# Design review: a minibinder for a YCII-related domain

The target was a YCII-related domain-containing protein from Gammaproteobacteria.

Target sequence: MHILAIIWQPNKNWLALSAEQQLDYLRTLDTPINSARALGMVVLGWSAVDSRVPKTPSNTFIGVFAMQTAEGIIELEKAVAQSDWYHYFDSTNISASLQGMNEAQPHKVYAKLLQLNAD

Starting binder sequence: MTEAQIVKLKAEKQEQYARDVIPEWVAAGGNDPKVTKKLNAAMKRSKDLWALYVKLDKEEAEEAARN

This is the structural model for those sequences.
Amino acid sequence: MHILAIIWQPNKNWLALSAEQQLDYLRTLDTPINSARALGMVVLGWSAVDSRVPKTPSNTFIGVFAMQTAEGIIELEKAVAQSDWYHYFDSTNISASLQGMNEAQPHKVYAKLLQLNAD
Amino acid sequence: MTEAQIVKLKAEKQEQYARDVIPEWVAAGGNDPKVTKKLNAAMKRSKDLWALYVKLDKEEAEEAARN
């Protein structure tokens, strides 16, 4: 199973839109998201980032998704790239296959990921 | 409610079930064959319902445009 996190911030082009224009654009996003669901994406949720956490970027939002394969990620990115998403939002995709879920000694997972030998 | 909207409600419910299986899969270490099969089946049912929704929604929009 793969996890996708999409982290985005509104930019000046977004802030220049009227509220009606902003809502009109957001309604168009249902189609690419539901198309990715049709390719196996499961939505885990969306939120504003929690500003109480240190080292957290301001004015930032996150969407988190689960996928069986990278196919849904690839098709979602194609649809996003064909839209005006990157014109309105500074947006970063983070995708990974998770490991170490039942590891009692987390340092072993960190060492493996950092290509270190650990006891 | 249209046929597409009915299927959308079913897809949303099945997606929630797939989300509910994820903690069980994590607790089993992400490598238990039985729980992995359960998760994969849940995600496949969600995928199939969403694919049906996308198809029906497109067909209903095309029919509305002709009328």

All structures here were computed, and every statement about binding is a prediction drawn from a modelled interface, not a measurement.

## The loop and its flanking helices

The first step put aspartate in place of Gly29, a binder loop residue that only grazed the target's Met101 and Asn102. The design ranked about the same, and the starting sequence remained the running best. The aspartate rested against Asn102, but this added contact at the rim apparently contributed little.

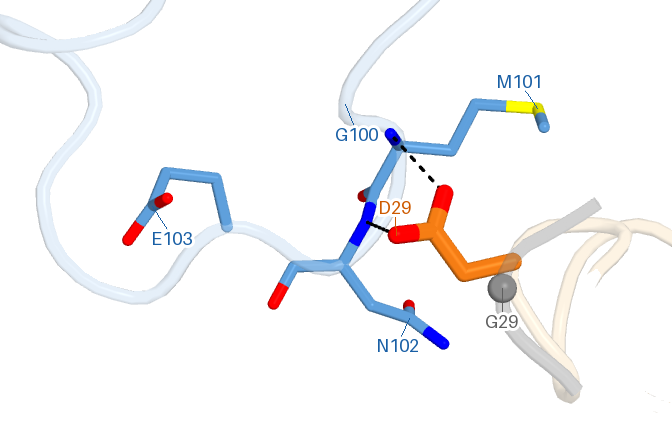
Aspartate in place of Gly29 near the target's Met101 and Asn102, with the old side chain gray, the new one orange and target residues blue. In every panel, a dashed line is a polar contact in that particular model; the discussion ignores those that don't recur across predictions.

Next came asparagine in place of Ile22, which sat in the binder's first helix against the target's Met1. The mutation was predicted to weaken binding and was dropped. Asn22 lay against the target's Leu44 instead, and the binder's Ala18 reached Val42. However, the binder's Glu15 lost its packing with Val42, and its Trp25 and Val26 both left the target's Met101. A polar amide probably suited this hydrophobic patch poorly, letting the helix settle differently.

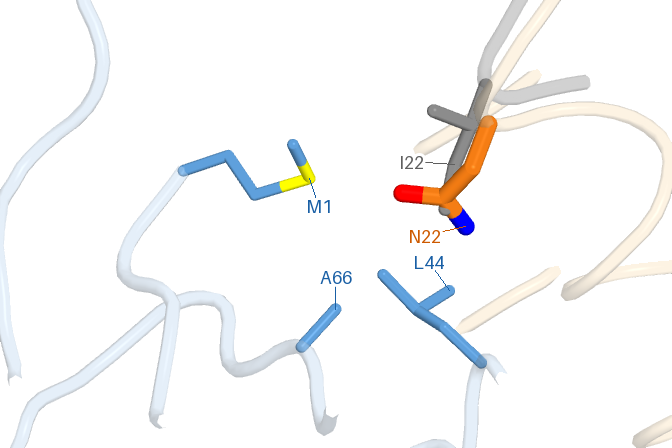
Asparagine in place of Ile22, shown with the target's Met1, Leu44 and Ala66.

In the binder's second helix, threonine was tried in place of Lys44, which had only brushed the target's Gln68. The modelled interaction got stronger, and this design became the running best. Thr44 formed a hydrogen bond to Gln68, while the binder's Ala51 lost contact with the target's Ala38. A short side chain holds its hydroxyl in a fairly fixed position, so it may have offered Gln68 a steadier partner than a flexible lysine did.

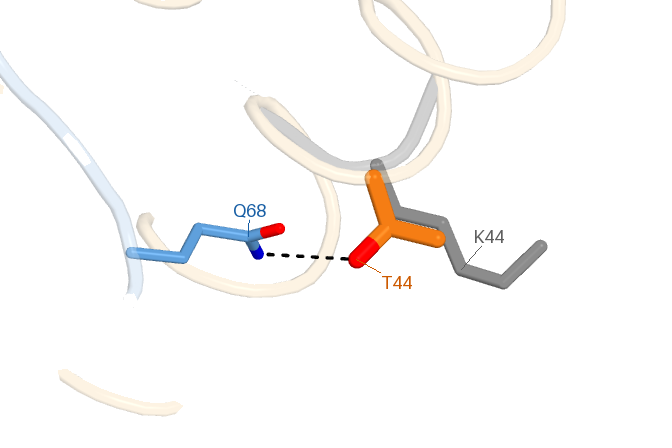
Threonine in place of Lys44, beside the target's Gln68.

With Thr44 carried forward, the next step placed isoleucine at the binder's Trp25, whose ring touched the target's Met1 and Met101 from the first helix. By the model, this design was less likely to bind, so tryptophan stayed. Isoleucine kept Met101 but not Met1, and the binder's Arg19 lost its packing with the target's Leu44. Hydrophobic character alone seemed insufficient here: spanning the methionines probably took the breadth of the indole ring.

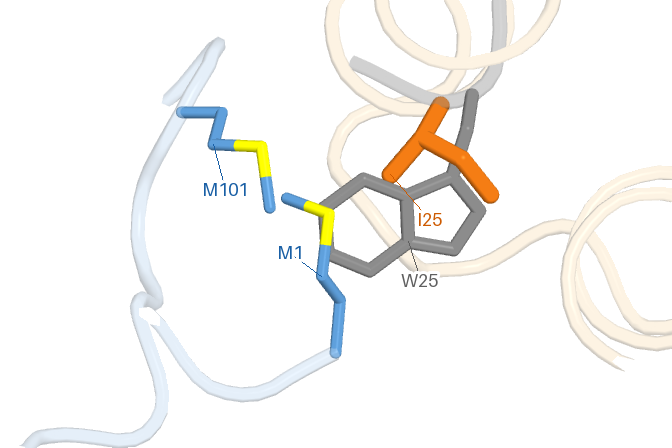
Isoleucine in place of Trp25, with the target's Met1 and Met101.

Alanine then went in place of Pro23, a residue of the binder's first helix with no consistent contact with the target. The design ranked far better and took over as the running best, carrying both Ala23 and Thr44 into the following steps. Alanine made no lasting contact either, so contacts at this position did not explain the gain. Proline lacks the backbone NH needed for helical hydrogen bonding, whereas alanine favors helices. The mutation may therefore have steadied the segment that presented Trp25 and Val26 to the target.

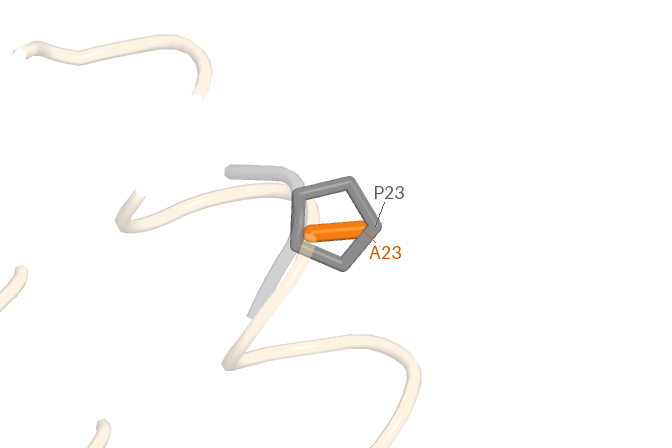
Alanine in place of Pro23, with no target residue close enough to be drawn.

## Around the target's strands

The following step introduced aspartate in place of Met43, which extended from the binder's second helix among the target's Met1, Val42, Ala66, Met67 and Gln68. Predicted binding weakened sharply, and the mutation was discarded. The model could no longer place the binder with confidence, leaving no new contacts to interpret. A short, charged side chain would probably both underfill this largely nonpolar site and pay heavily for leaving water.

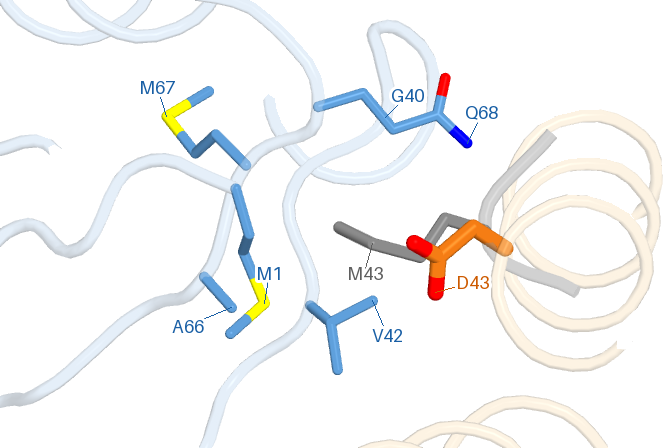
Aspartate in place of Met43, with the target's Met1, Val42, Ala66, Met67 and Gln68.

Asparagine was tried in place of Arg19, a residue in the binder's first helix that hydrogen-bonded to the target's Val43 backbone and leaned on Leu44. This design ranked worse and was set aside. Asparagine preserved both interactions, and the backbone of the binder's Ala27 gained a hydrogen bond to the target's Asn102. Farther away, the binder's Leu39 lost the target's Met1, and its Tyr53 lost Asn34. The shorter side chain may have kept its local contacts by shifting the whole binder, at the second helix's expense.

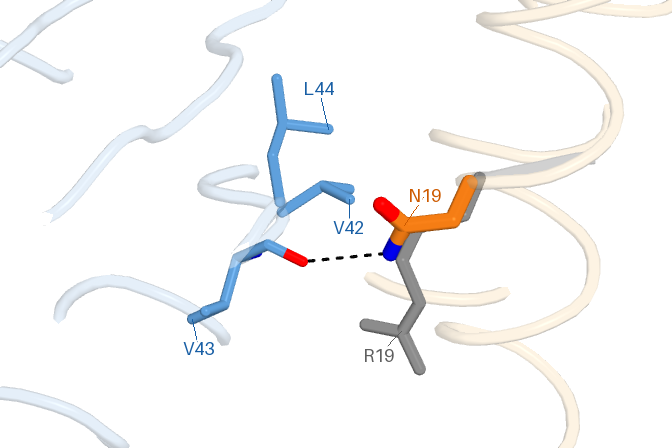
Asparagine in place of Arg19, beside the target's Val42, Val43 and Leu44.

One turn earlier in that helix, histidine went in place of Glu15. The glutamate had formed a salt bridge with the target's Arg37, lain against Val42 and hydrogen-bonded to the Val43 backbone. The modelled interaction got weaker, and glutamate was retained. Histidine touched Arg37, Val42 and Val43 and kept the backbone hydrogen bond, but made no salt bridge. The binder's Ala18 and Ile22 gained contact with Val42, while its Val54 lost the target's Asn34. The extra packing apparently could not replace a negative charge facing Arg37.

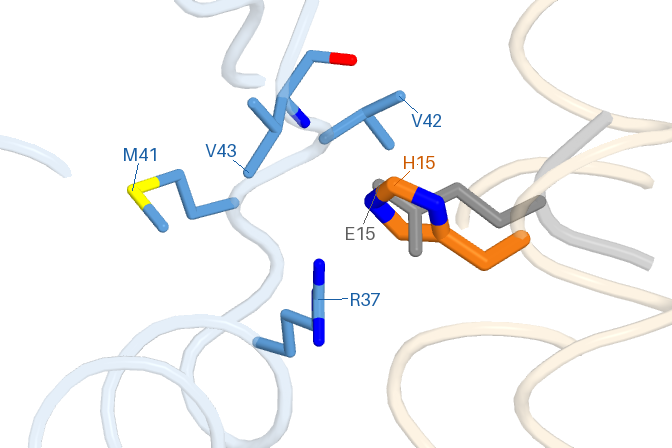
Histidine in place of Glu15, with the target's Arg37, Val42 and Val43.

## Beside the target's Arg37 to Val43 stretch

Arginine was put in place of Lys47, which ran from the binder's second helix across the target's Leu39 and Gly40. Predicted binding was essentially unchanged, and the running best kept its lysine. Arginine covered the same residues, suggesting that either long, flexible, positively charged side chain could lie along this surface.

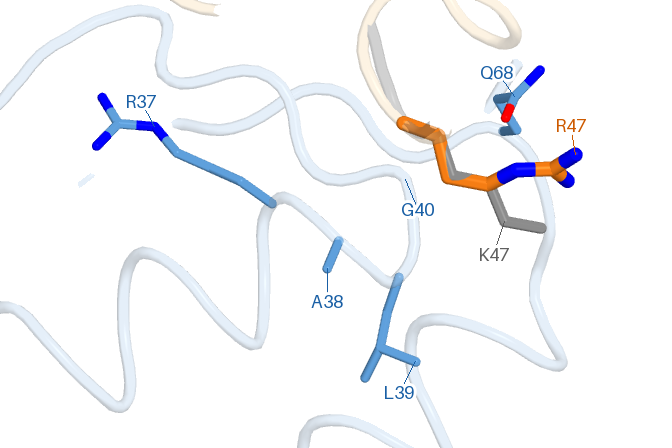
Arginine in place of Lys47, near the target's Ala38, Leu39 and Gly40.

Another step at the binder's Glu15, the partner of the target's Arg37, Val42 and Val43, substituted valine. The design was far less likely to bind, by the model, and was not kept. Valine only skimmed Val42, with neither the salt bridge nor the backbone hydrogen bond. The binder's Met43 also lost Val42, and its Tyr53 lost the target's Asn34. Histidine had preserved the hydrogen bond and much of the reach; valine offered neither, which may explain its larger penalty.

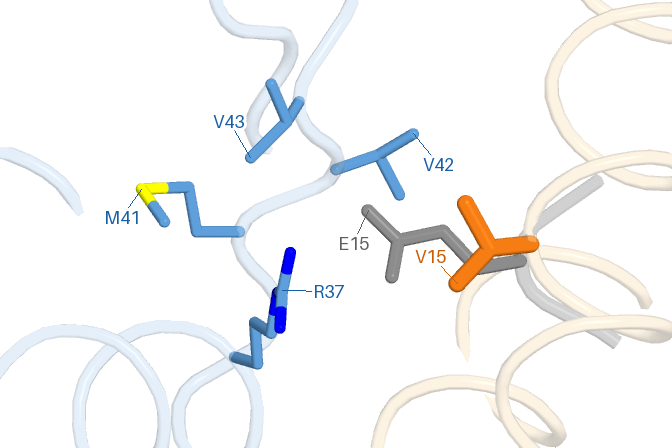
Valine in place of Glu15, with the target's Arg37, Val42 and Val43.

## The second helix and the binder's tail

Phenylalanine was tried in place of the binder's Leu39, which touched the target's Met1 from the second helix. The mutation was predicted to weaken binding, so leucine remained. The ring still met Met1, but the binder's Met43 no longer did. The bulkier, stiffer side chain may have crowded a space that leucine and methionine had shared.

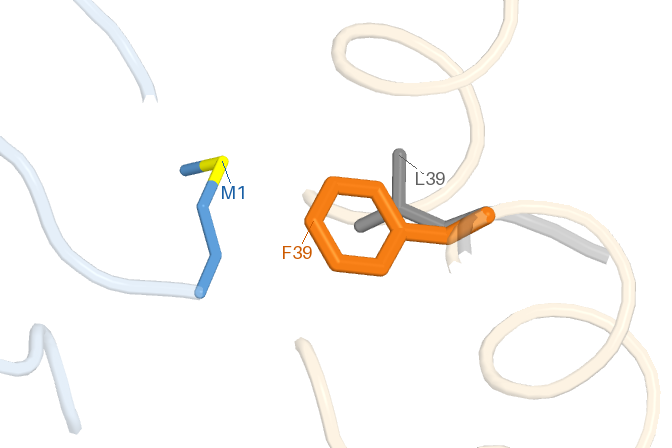
Phenylalanine in place of the binder's Leu39, beside the target's Met1.

Farther along the helix, alanine went in place of the binder's Tyr53, which lay against the target's Asn34. The result ranked worse and was not carried forward. Alanine had no persistent contact with the target, and the likely cost was the surface that the ring had laid over Asn34.

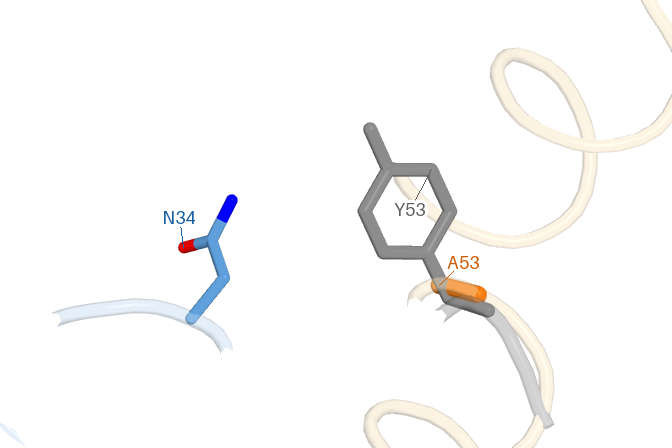
Alanine in place of Tyr53, near the target's Asn34.

At the binder's C terminus, glutamine was tried in place of Asn67, which had no regular contact with the target. The modelled interaction held level, and the running best stood. Glutamine also stayed clear of the interface, as might be expected for a conservative change in a terminal loop.

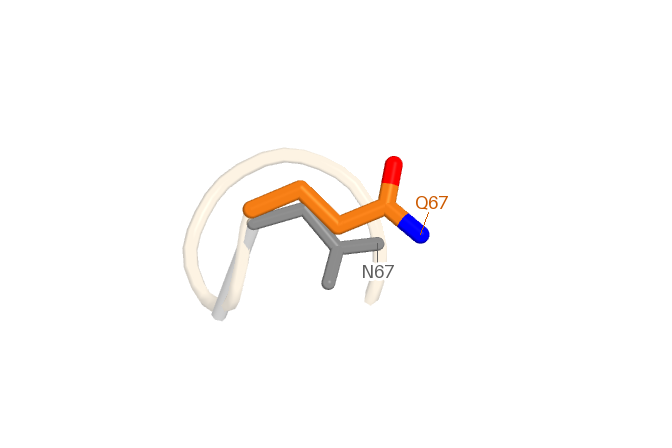
Glutamine in place of Asn67, with no target residue near enough to be drawn.

Phenylalanine then went in place of the binder's Tyr53, the second-helix residue facing the target's Asn34. By the model, this design was about as likely to bind, and tyrosine was left in place. Phenylalanine maintained the Asn34 contact. Together with the alanine result, this suggested that the ring mattered and the hydroxyl was dispensable.

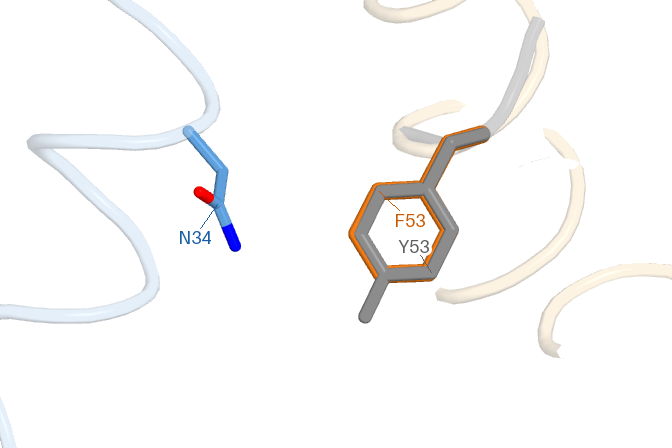
Phenylalanine in place of Tyr53, against the target's Asn34.

## The Arg37 and Gly40 sites

Isoleucine was tested in place of the binder's Glu15, which paired with the target's Arg37, touched Val42 and bonded to the Val43 backbone. The design ranked worse and was dropped. Isoleucine lay against Arg37 and Val42 but made neither polar interaction. The binder's Ile22 gained the target's Val42 and Leu44, its Trp25 traded Met101 for Leu98, and its Met43 lost Val42. Better packing may explain why isoleucine suffered less than valine despite also lacking the hydrogen bond. Every replacement tried here lost the salt bridge, pointing to charge as the common deficit.

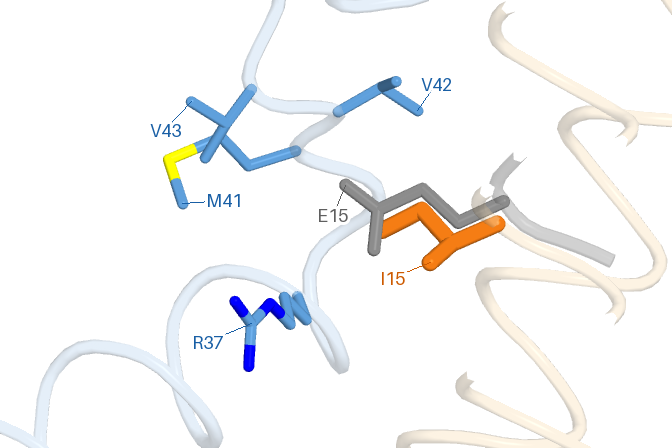
Isoleucine in place of Glu15, with the target's Arg37, Val42 and Val43.

Tryptophan was placed at the binder's Lys47, over the target's Leu39 and Gly40. The modelled interaction got much weaker, and the mutation was rejected. No reliable bound arrangement emerged, so the cause could not be read from contacts. Since arginine had been tolerated, a rigid, bulky ring may have failed to fit where a flexible chain could, though the lost charge may also have mattered.

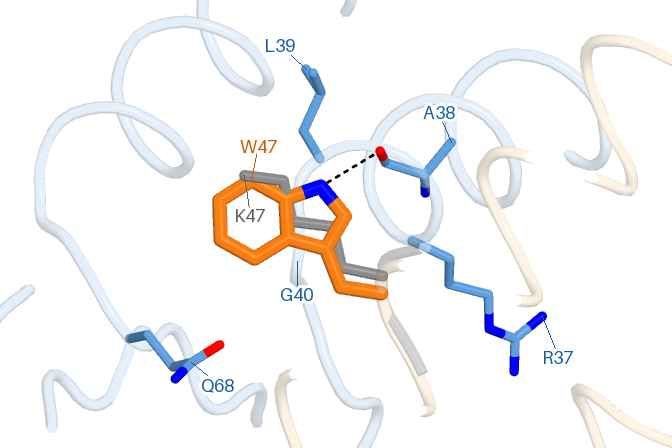
Tryptophan in place of Lys47, near the target's Ala38, Leu39 and Gly40.

## The resulting complex

The best design overall had threonine in place of Lys44 and alanine in place of Pro23. It ranked far better than the start, and its interface was predicted with confidence.

Final binder sequence: MTEAQIVKLKAEKQEQYARDVIAEWVAAGGNDPKVTKKLNAAMTRSKDLWALYVKLDKEEAEEAARN

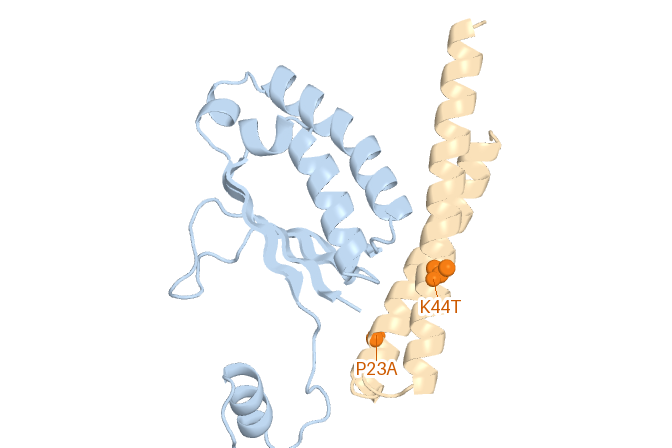
The whole final complex, with the target pale blue, the binder pale orange and the side chains that differ from the start as orange spheres.

## What this target wants from a binder

On the binder's first helix, the predictions favored glutamate at position 15 to pair with the target's Arg37 and bond to the Val43 backbone, with a long arginine at 19 reaching Val43 and Leu44. They preferred hydrophobic isoleucine at 22, broad tryptophan at 25 across the target's Met1 and Met101, and helix-friendly alanine at 23.

On the second helix, they favored methionine at binder position 43 in the site around the target's Val42 and Ala66, leucine at 39 against Met1, and threonine at 44 bonding to Gln68. Lysine or arginine suited position 47, and either tyrosine or phenylalanine covered the target's Asn34 from position 53. The binder's Val26, Asn40, Trp50 and Val54 also contacted the target in the final model but were never varied.

The largest predicted penalties came from aspartate at binder position 43, valine at 15 and tryptophan at 47. More broadly, the predictions argued against burying charge, giving up the Arg37 salt bridge, shrinking the contacting aromatic residues, adding bulk at 39 or 47, and leaving proline in the first helix.